# Nanobody mutations against a Streptomyces aminotransferase

The target is an aminotransferase class I/II-fold pyridoxal phosphate-dependent enzyme from Streptomyces, possibly a single domain of it.

Target sequence: MAWEHLLQELLTADLTAELSKRRSALDERRQATLNALAVVPGVHVDADARGAFFVFADVSGTHGLRSGDRTISSAADFAELLLAQANVAVVPGSDFAAPDHVRISYTVSPDRLTEALERTGAFVAGLT

Starting nanobody, numbered sequentially along the chain: EVQLVESGGGLVQAGGSLRLSCVASGITRPLDFAAWYRQPPGNERDWVATILRSMISYADSVKGRFTVSRDNAKNTLYLQMNSLEPEDTATYYCWDFHYSIWGQGTLVTVSS

Modelled complex:
């Protein structure tokens, strides 16, 4: 085996291992996010939805519930109130043909994701 | 070096109970966001339960029979397993979100 071929194989193996490690870590973060959202009433996550950096959560179970004197009637209402009351930003799904869904990023820092998921759970638990 | 070590596995008859422990060492923060998984023989790893600070969620298959708890003074996560069934036979793993690490697993075998 020529030195050039051996070097190429070693470099390729290192890159493949690193890419596999990064994919595995992202998949674990995605699963953790899905599992934490499982305790939130009125929010359902489709395990089949595919997104490299996001999960999609069906928030239609919150429609008709109240936050103070505001009633949630759409994913946009949910996103607005979550931001205003819990300082958590999610993207309502009207821009990607999922009008009852919000898009939640799990690529932020571990501390920020932990806090966001806790605040989202507390926000929904406070709806009447 | 952060490590998670599971223990408490073993052989138990159906209907029995076991308590698993996951002890973290080398950590600089509490186990705020952690999970239990299990891998049945010849199958993929399945989610069992997640704890995120005070919020806890369980897979439907274990709800009502398994309880997660945490002792921050001991850096330990627990899984209390009651009313065990042969289908609960698996290697059980704990996982921590912040450190992105797994334990080595502890084998639970439930005989009929």

All structures and binding changes are computed, not measured, with each outcome reflecting how a structure prediction model scores the variant's interface.

## Round 1

Mutating the binder's Leu52 to Ile, in CDR2, greatly reduces predicted binding. Leucine lies against the target's Leu117 and Glu118, whereas the variant cannot be placed reliably. Branching closer to the backbone may fit poorly in this setting. The starting design remains the parent sequence.

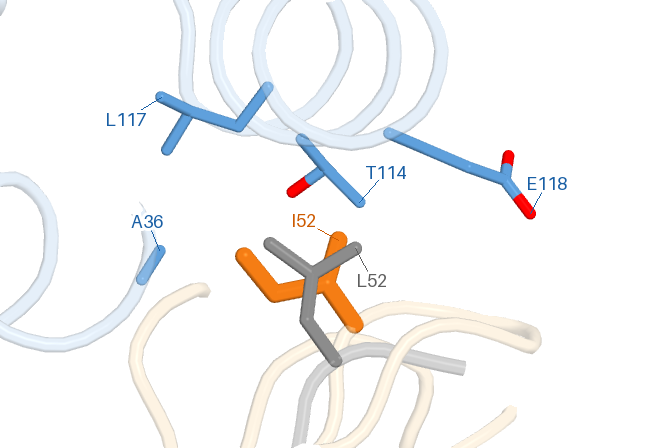
Leu52 to Ile near target Leu117 and Glu118, with the old side chain gray, the new one orange and target residues blue. Dashes in these pictures mark polar contacts in a single prediction; some don't hold up in repeat predictions, and the text doesn't count them.

## Round 2

Asp32 to Ser in CDR1, with Phe97 to Leu in CDR3, comes out far ahead in the prediction. Asp32 has no stable contact, while serine grazes the target's Thr114. Leucine keeps phenylalanine's contacts with target Arg29 and Pro110 but gives up Ala32 and Leu113. Hydrogen bonds to target Asn35 and Thr114 also disappear. Removing a negative charge near an acidic helix may help, as may the smaller hydrophobic residue, but their effects cannot be separated. Both mutations enter the parent sequence.

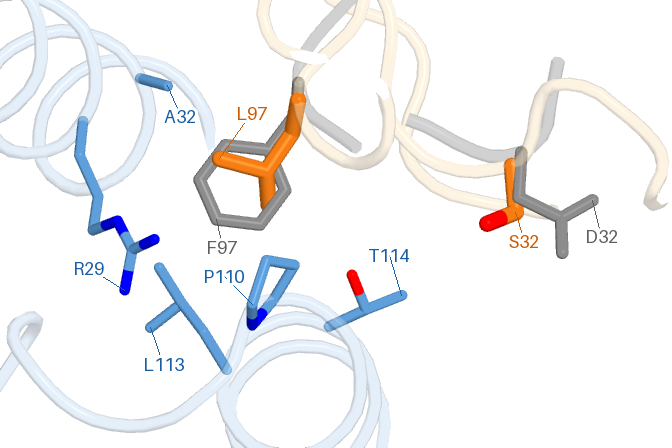
Asp32 to Ser and Phe97 to Leu, with target Arg29, Pro110 and Thr114.

## Round 3

Ser57 to Gly, in CDR2, is superior by the score and is retained. Serine hydrogen-bonds to the backbone of target Asn35 and rests on Val39; glycine only brushes Val39. Binder Met55 trades target Gly121 for Ala36, and binder Arg53 loses its salt bridge to Glu115. Since direct contact diminishes, the benefit may come from glycine letting the loop settle differently.

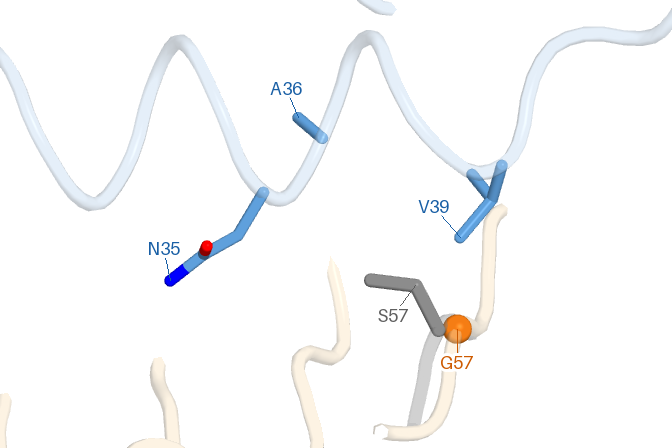
Ser57 to Gly beside target Asn35, Ala36 and Val39.

## Round 4

Tyr58 to Asp in CDR2, with Leu97 to Ile, comes out behind in the prediction. Position 58 loses its faint contact with target Val39, while isoleucine meets target Arg29 and Pro110 as leucine does. Binder Met55 leaves Ala36, and polar contacts gained with target Glu115 and Asp111 evidently do not compensate. Neither mutation is kept.

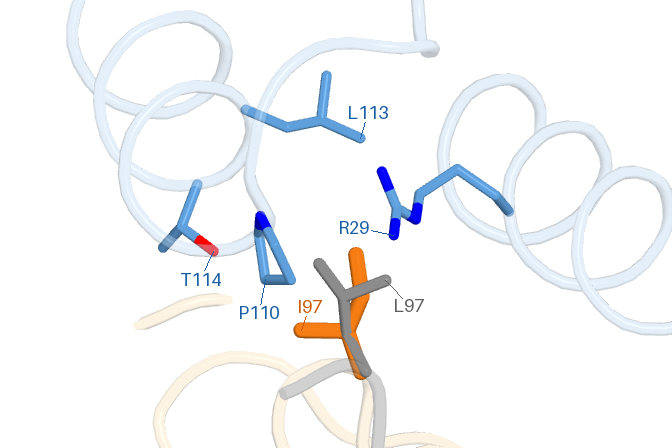
Leu97 to Ile, with target Arg29 and Pro110.

## Round 5

With Met55 to Arg and Leu97 to Gln, predicted binding falls sharply, and the pair is discarded. In the parent sequence, methionine covers target Ala36 and Val39, and leucine meets Arg29 and Pro110. The variant's position is uncertain, plausibly because charged or polar groups replace hydrophobic ones at both sites.

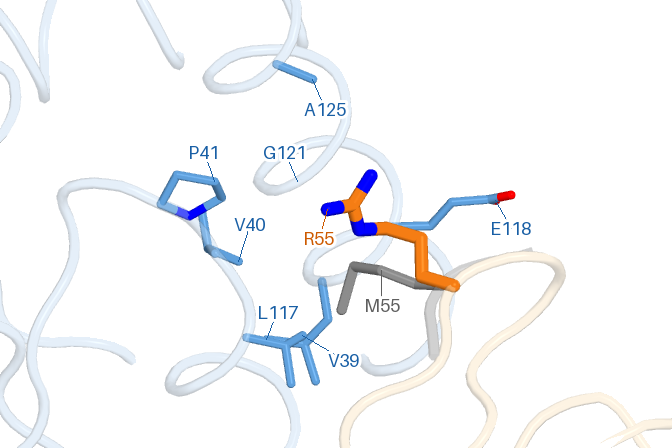
Met55 to Arg, overlaid on the earlier design's pose, near target Val39, Glu118 and Gly121.

## Round 6

Phe33 to His in CDR1, with Leu52 to Glu, is far inferior by the score. Both original residues contact the target's Thr114 and Leu117, with Phe33 also reaching Ala32 and Leu52 reaching Glu118. No dependable binding arrangement emerges. Polar replacements probably cover this patch poorly, and glutamate may be repelled by Glu118. The parent sequence stands.

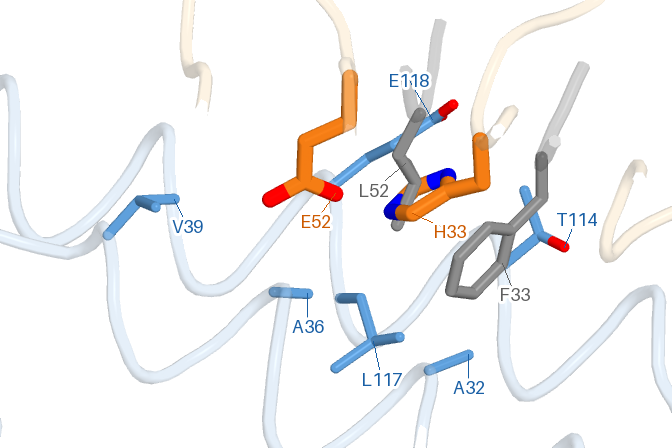
Phe33 to His and Leu52 to Glu, with target Ala32, Leu117 and Glu118.

## Round 7

Ile56 to Gln in CDR2, with Trp95 to Phe in CDR3, falls far behind in the prediction and is dropped. Ile56 only skims target Val39, but Trp95 lies against Glu28 and Ala32 and hydrogen-bonds to Glu28. Phenylalanine lacks the ring NH for that bond, which may help explain why the variant finds no clear placement.

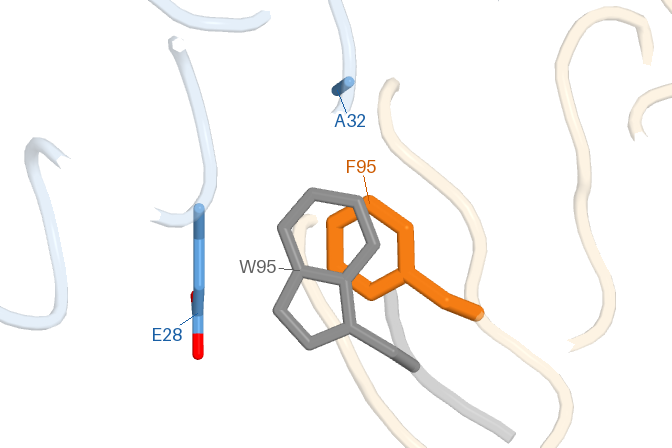
Trp95 to Phe beside target Glu28 and Ala32.

## Round 8

Leu52 to Ile with Arg53 to Lys, both in CDR2, improves predicted binding, and the variant becomes the parent sequence. Isoleucine preserves the contacts with target Thr114, Leu117 and Glu118. Lysine moves the salt bridge from Glu118 to Glu115, while Glu118 gains a hydrogen bond from binder Ser54 and contact with Met55. The loop thus appears to engage the acidic helix more fully. The contrast with round 1 suggests that Ile52 depends on its context, whether Lys53 or the earlier mutations.

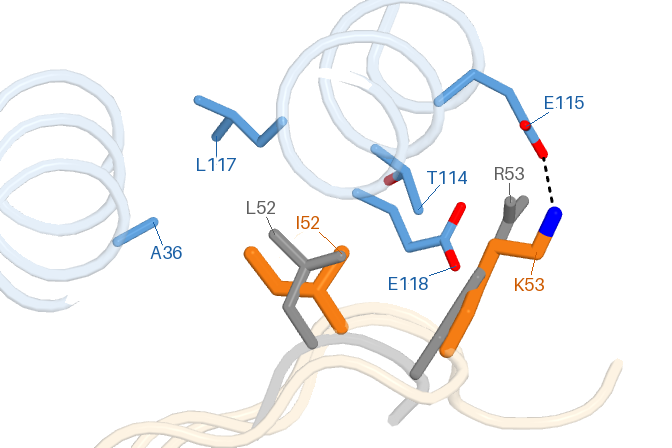
Leu52 to Ile and Arg53 to Lys, with target Glu115, Leu117 and Glu118.

## Round 9

Tyr58 to Phe with Leu97 to Ile is inferior by the score and is not adopted. Either ring at position 58 grazes target Val39, and either side chain at 97 meets target Arg29, Pro110 and Leu113, which leucine now also reaches. The contacts do not explain the decline.

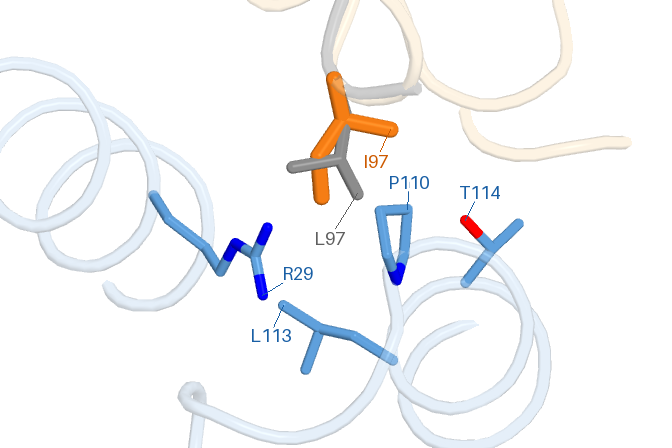
Leu97 to Ile, with target Arg29, Pro110 and Leu113.

## Round 10

Predicted binding is greatly reduced by Tyr58 to Asn together with His98 to Ile, in CDR3. The original residues touch the target only lightly, Tyr58 at Val39 and His98 at Pro110 and Asp111, yet the variant cannot be positioned with confidence. An effect on loop shape is possible, though unproven. Both mutations are set aside.

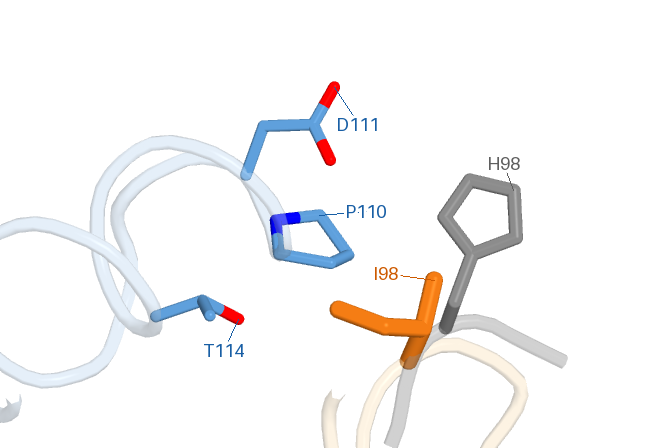
His98 to Ile, overlaid on the earlier design's pose, near target Pro110 and Asp111.

## Round 11

Lys53 to Arg with Leu97 to Ile comes out behind in the prediction, leaving the parent sequence in place. Arginine returns the salt bridge from target Glu115 to Glu118, and isoleucine loses Leu113. Either could be responsible, although Ile97 has now appeared in several disfavored pairs, suggesting that leucine's shape fits better.

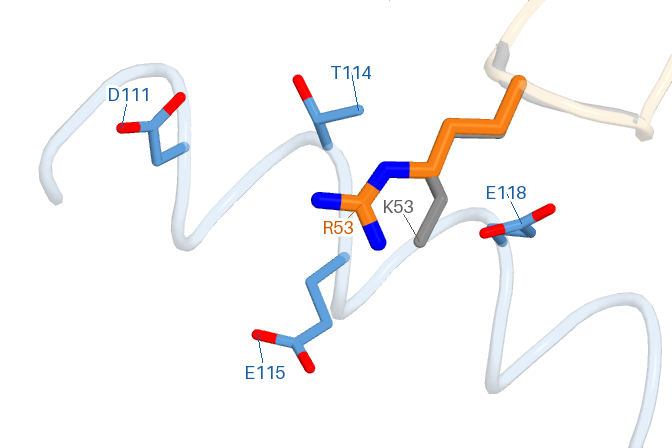
Lys53 to Arg, with target Glu115 and Glu118.

## Round 12

Mutating the binder's Arg29 to Tyr and Ser32 to Leu, both in CDR1, leaves predicted binding essentially unchanged. Tyrosine replaces the salt bridge to target Asp111 with a hydrogen bond and side-chain packing, apparently an even exchange. Leucine, like serine, only brushes Thr114. The parent sequence is retained.

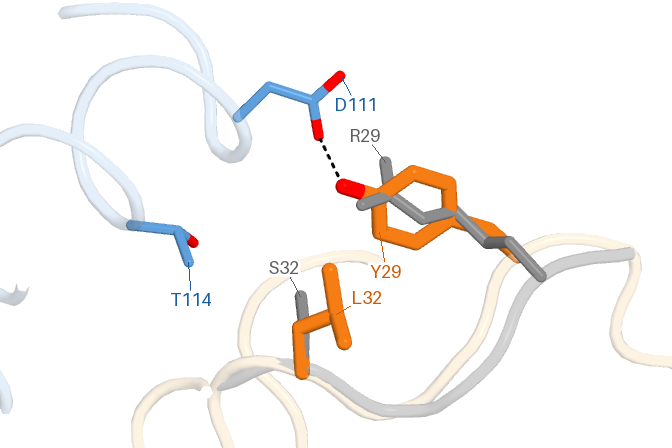
Arg29 to Tyr and Ser32 to Leu, with target Asp111 and Thr114.

## Round 13

Phe33 to Thr with Lys53 to Arg is far inferior by the score and is rejected. Threonine hydrogen-bonds to target Glu118 instead of covering Ala32, Thr114 and Leu117, and position 53 keeps only its Glu118 contact, without a salt bridge. Binder Ile52 shifts from Thr114 and Leu117 to Ala36 and Val39. This rearrangement suggests that the aromatic ring helps hold the binder in register.

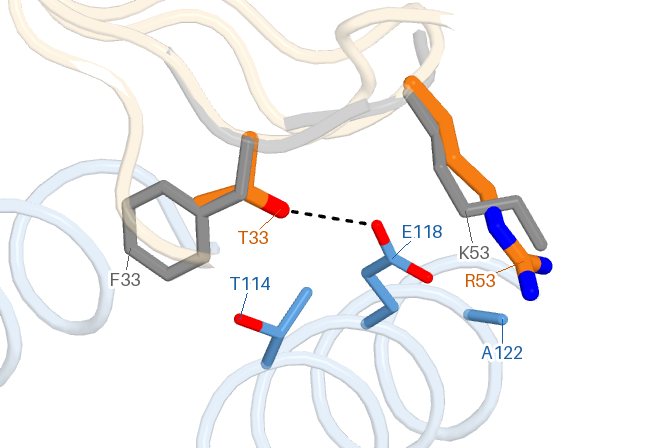
Phe33 to Thr and Lys53 to Arg near target Thr114 and Glu118, with the old binder overlaid on the new pose.

## Round 14

For Phe33 to Tyr with Ser100 to Gly, in CDR3, predicted binding is reduced. Tyrosine keeps the ring's contacts and adds a hydrogen bond to the backbone of target Ala32, but binder Ile52 loses Thr114 and Leu117, and Lys53 loses Thr114. The hydroxyl may displace the binder. Glycine also gives up serine's faint contact with target Ala25. Neither mutation carries forward.

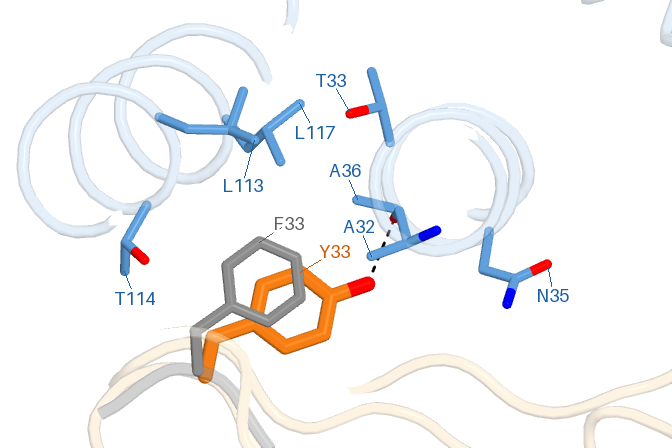
Phe33 to Tyr among target Ala32, Thr114 and Leu117.

## Round 15

Ser54 to Thr with Leu97 to Asn comes out behind in the prediction and is not kept. Threonine loses serine's hydrogen bond to target Glu118. Asparagine only skims target Arg29, Pro110, Leu113 and Thr114, probably because its polar amide cannot replace leucine's hydrophobic packing. Both losses may contribute.

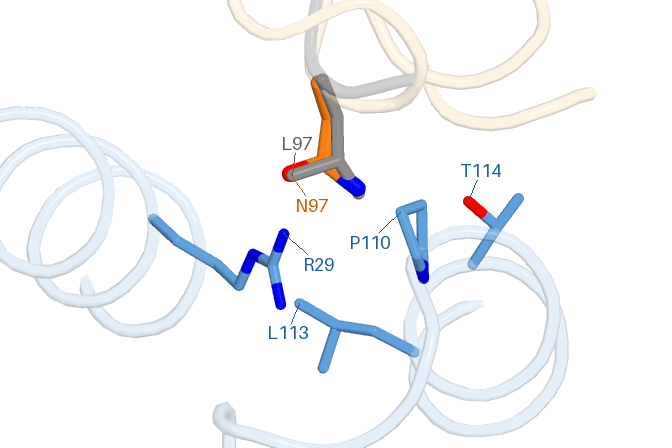
Leu97 to Asn, with target Arg29, Pro110 and Leu113.

## Round 16

Met55 to Arg with Leu97 to Tyr greatly reduces predicted binding, so the parent sequence persists. Methionine lies against target Ala36 and Glu118, and leucine against Arg29, Pro110 and Leu113; the variant has no reliable placement. Arginine could in principle pair with Glu118, but may suit the nonpolar Ala36 poorly, while tyrosine may crowd leucine's site.

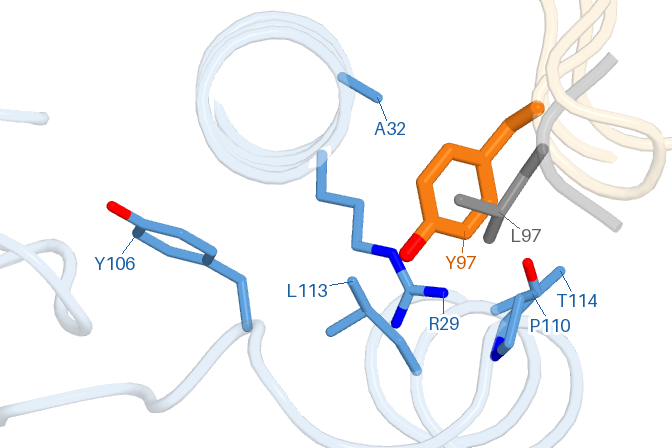
Leu97 to Tyr, overlooking target Arg29, Pro110 and Leu113.

## Round 17

Phe33 to Tyr with Leu97 to Tyr lands far behind in the prediction and is discarded. Phe33 normally covers target Ala32, Thr114 and Leu117, with Leu97 nearby against Pro110 and Leu113. The variant's binding arrangement is uncertain, perhaps because this largely nonpolar surface cannot accommodate the added bulk and hydroxyl groups.

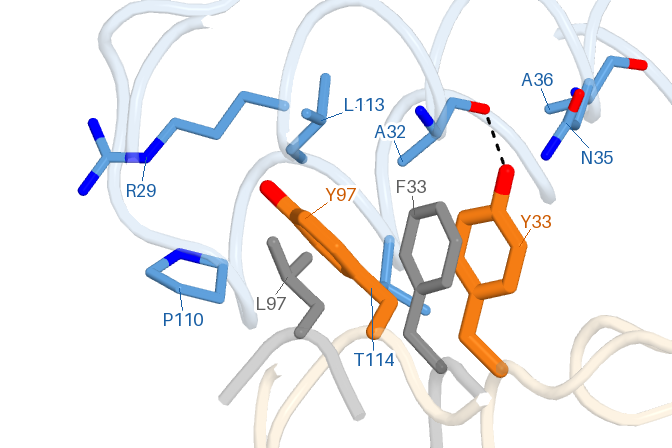
Phe33 to Tyr and Leu97 to Tyr, with target Ala32, Pro110 and Leu113.

## The final design and what the predictions favor

The best design is that of round 8, carrying Asp32 to Ser, Leu52 to Ile, Arg53 to Lys, Ser57 to Gly and Phe97 to Leu. It is far superior to the start by the score, and its interface is predicted with confidence.

Final sequence: EVQLVESGGGLVQAGGSLRLSCVASGITRPLSFAAWYRQPPGNERDWVATIIKSMIGYADSVKGRFTVSRDNAKNTLYLQMNSLEPEDTATYYCWDLHYSIWGQGTLVTVSS

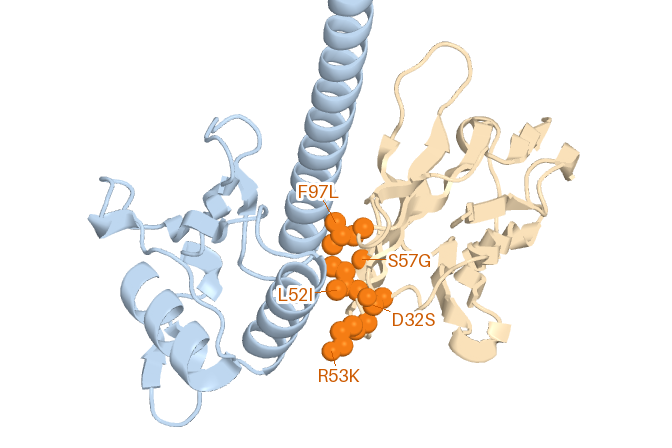
The final complex, with the target pale blue, the binder pale orange and side chains differing from the start as orange spheres.

The predictions favor hydrophobic cover for the target's helical surface: binder Phe33 over Ala32, Thr114 and Leu117, Ile52 beside it, Met55 at Ala36, and Leu97 against Arg29, Pro110 and Leu113. Glycine is preferred to serine at binder position 57.

Around this core, the target's acidic residues take positive charges or hydrogen-bond donors. Lys53 pairs with Glu115, Ser54 with Glu118, and Trp95 and framework Trp102 with Glu28, while binder Arg29 or tyrosine can serve Asp111. Framework Tyr37 and Trp47 engage target Asn35.

The predictions argue against polar or charged replacements at binder positions 33, 52, 55 and 97, against isoleucine at 97, and against casually altering Trp95 or the lightly contacting Tyr58 and His98. Because most mutations come in pairs, these preferences are largely inferred, and an added hydrogen bond is no assurance of better predicted binding.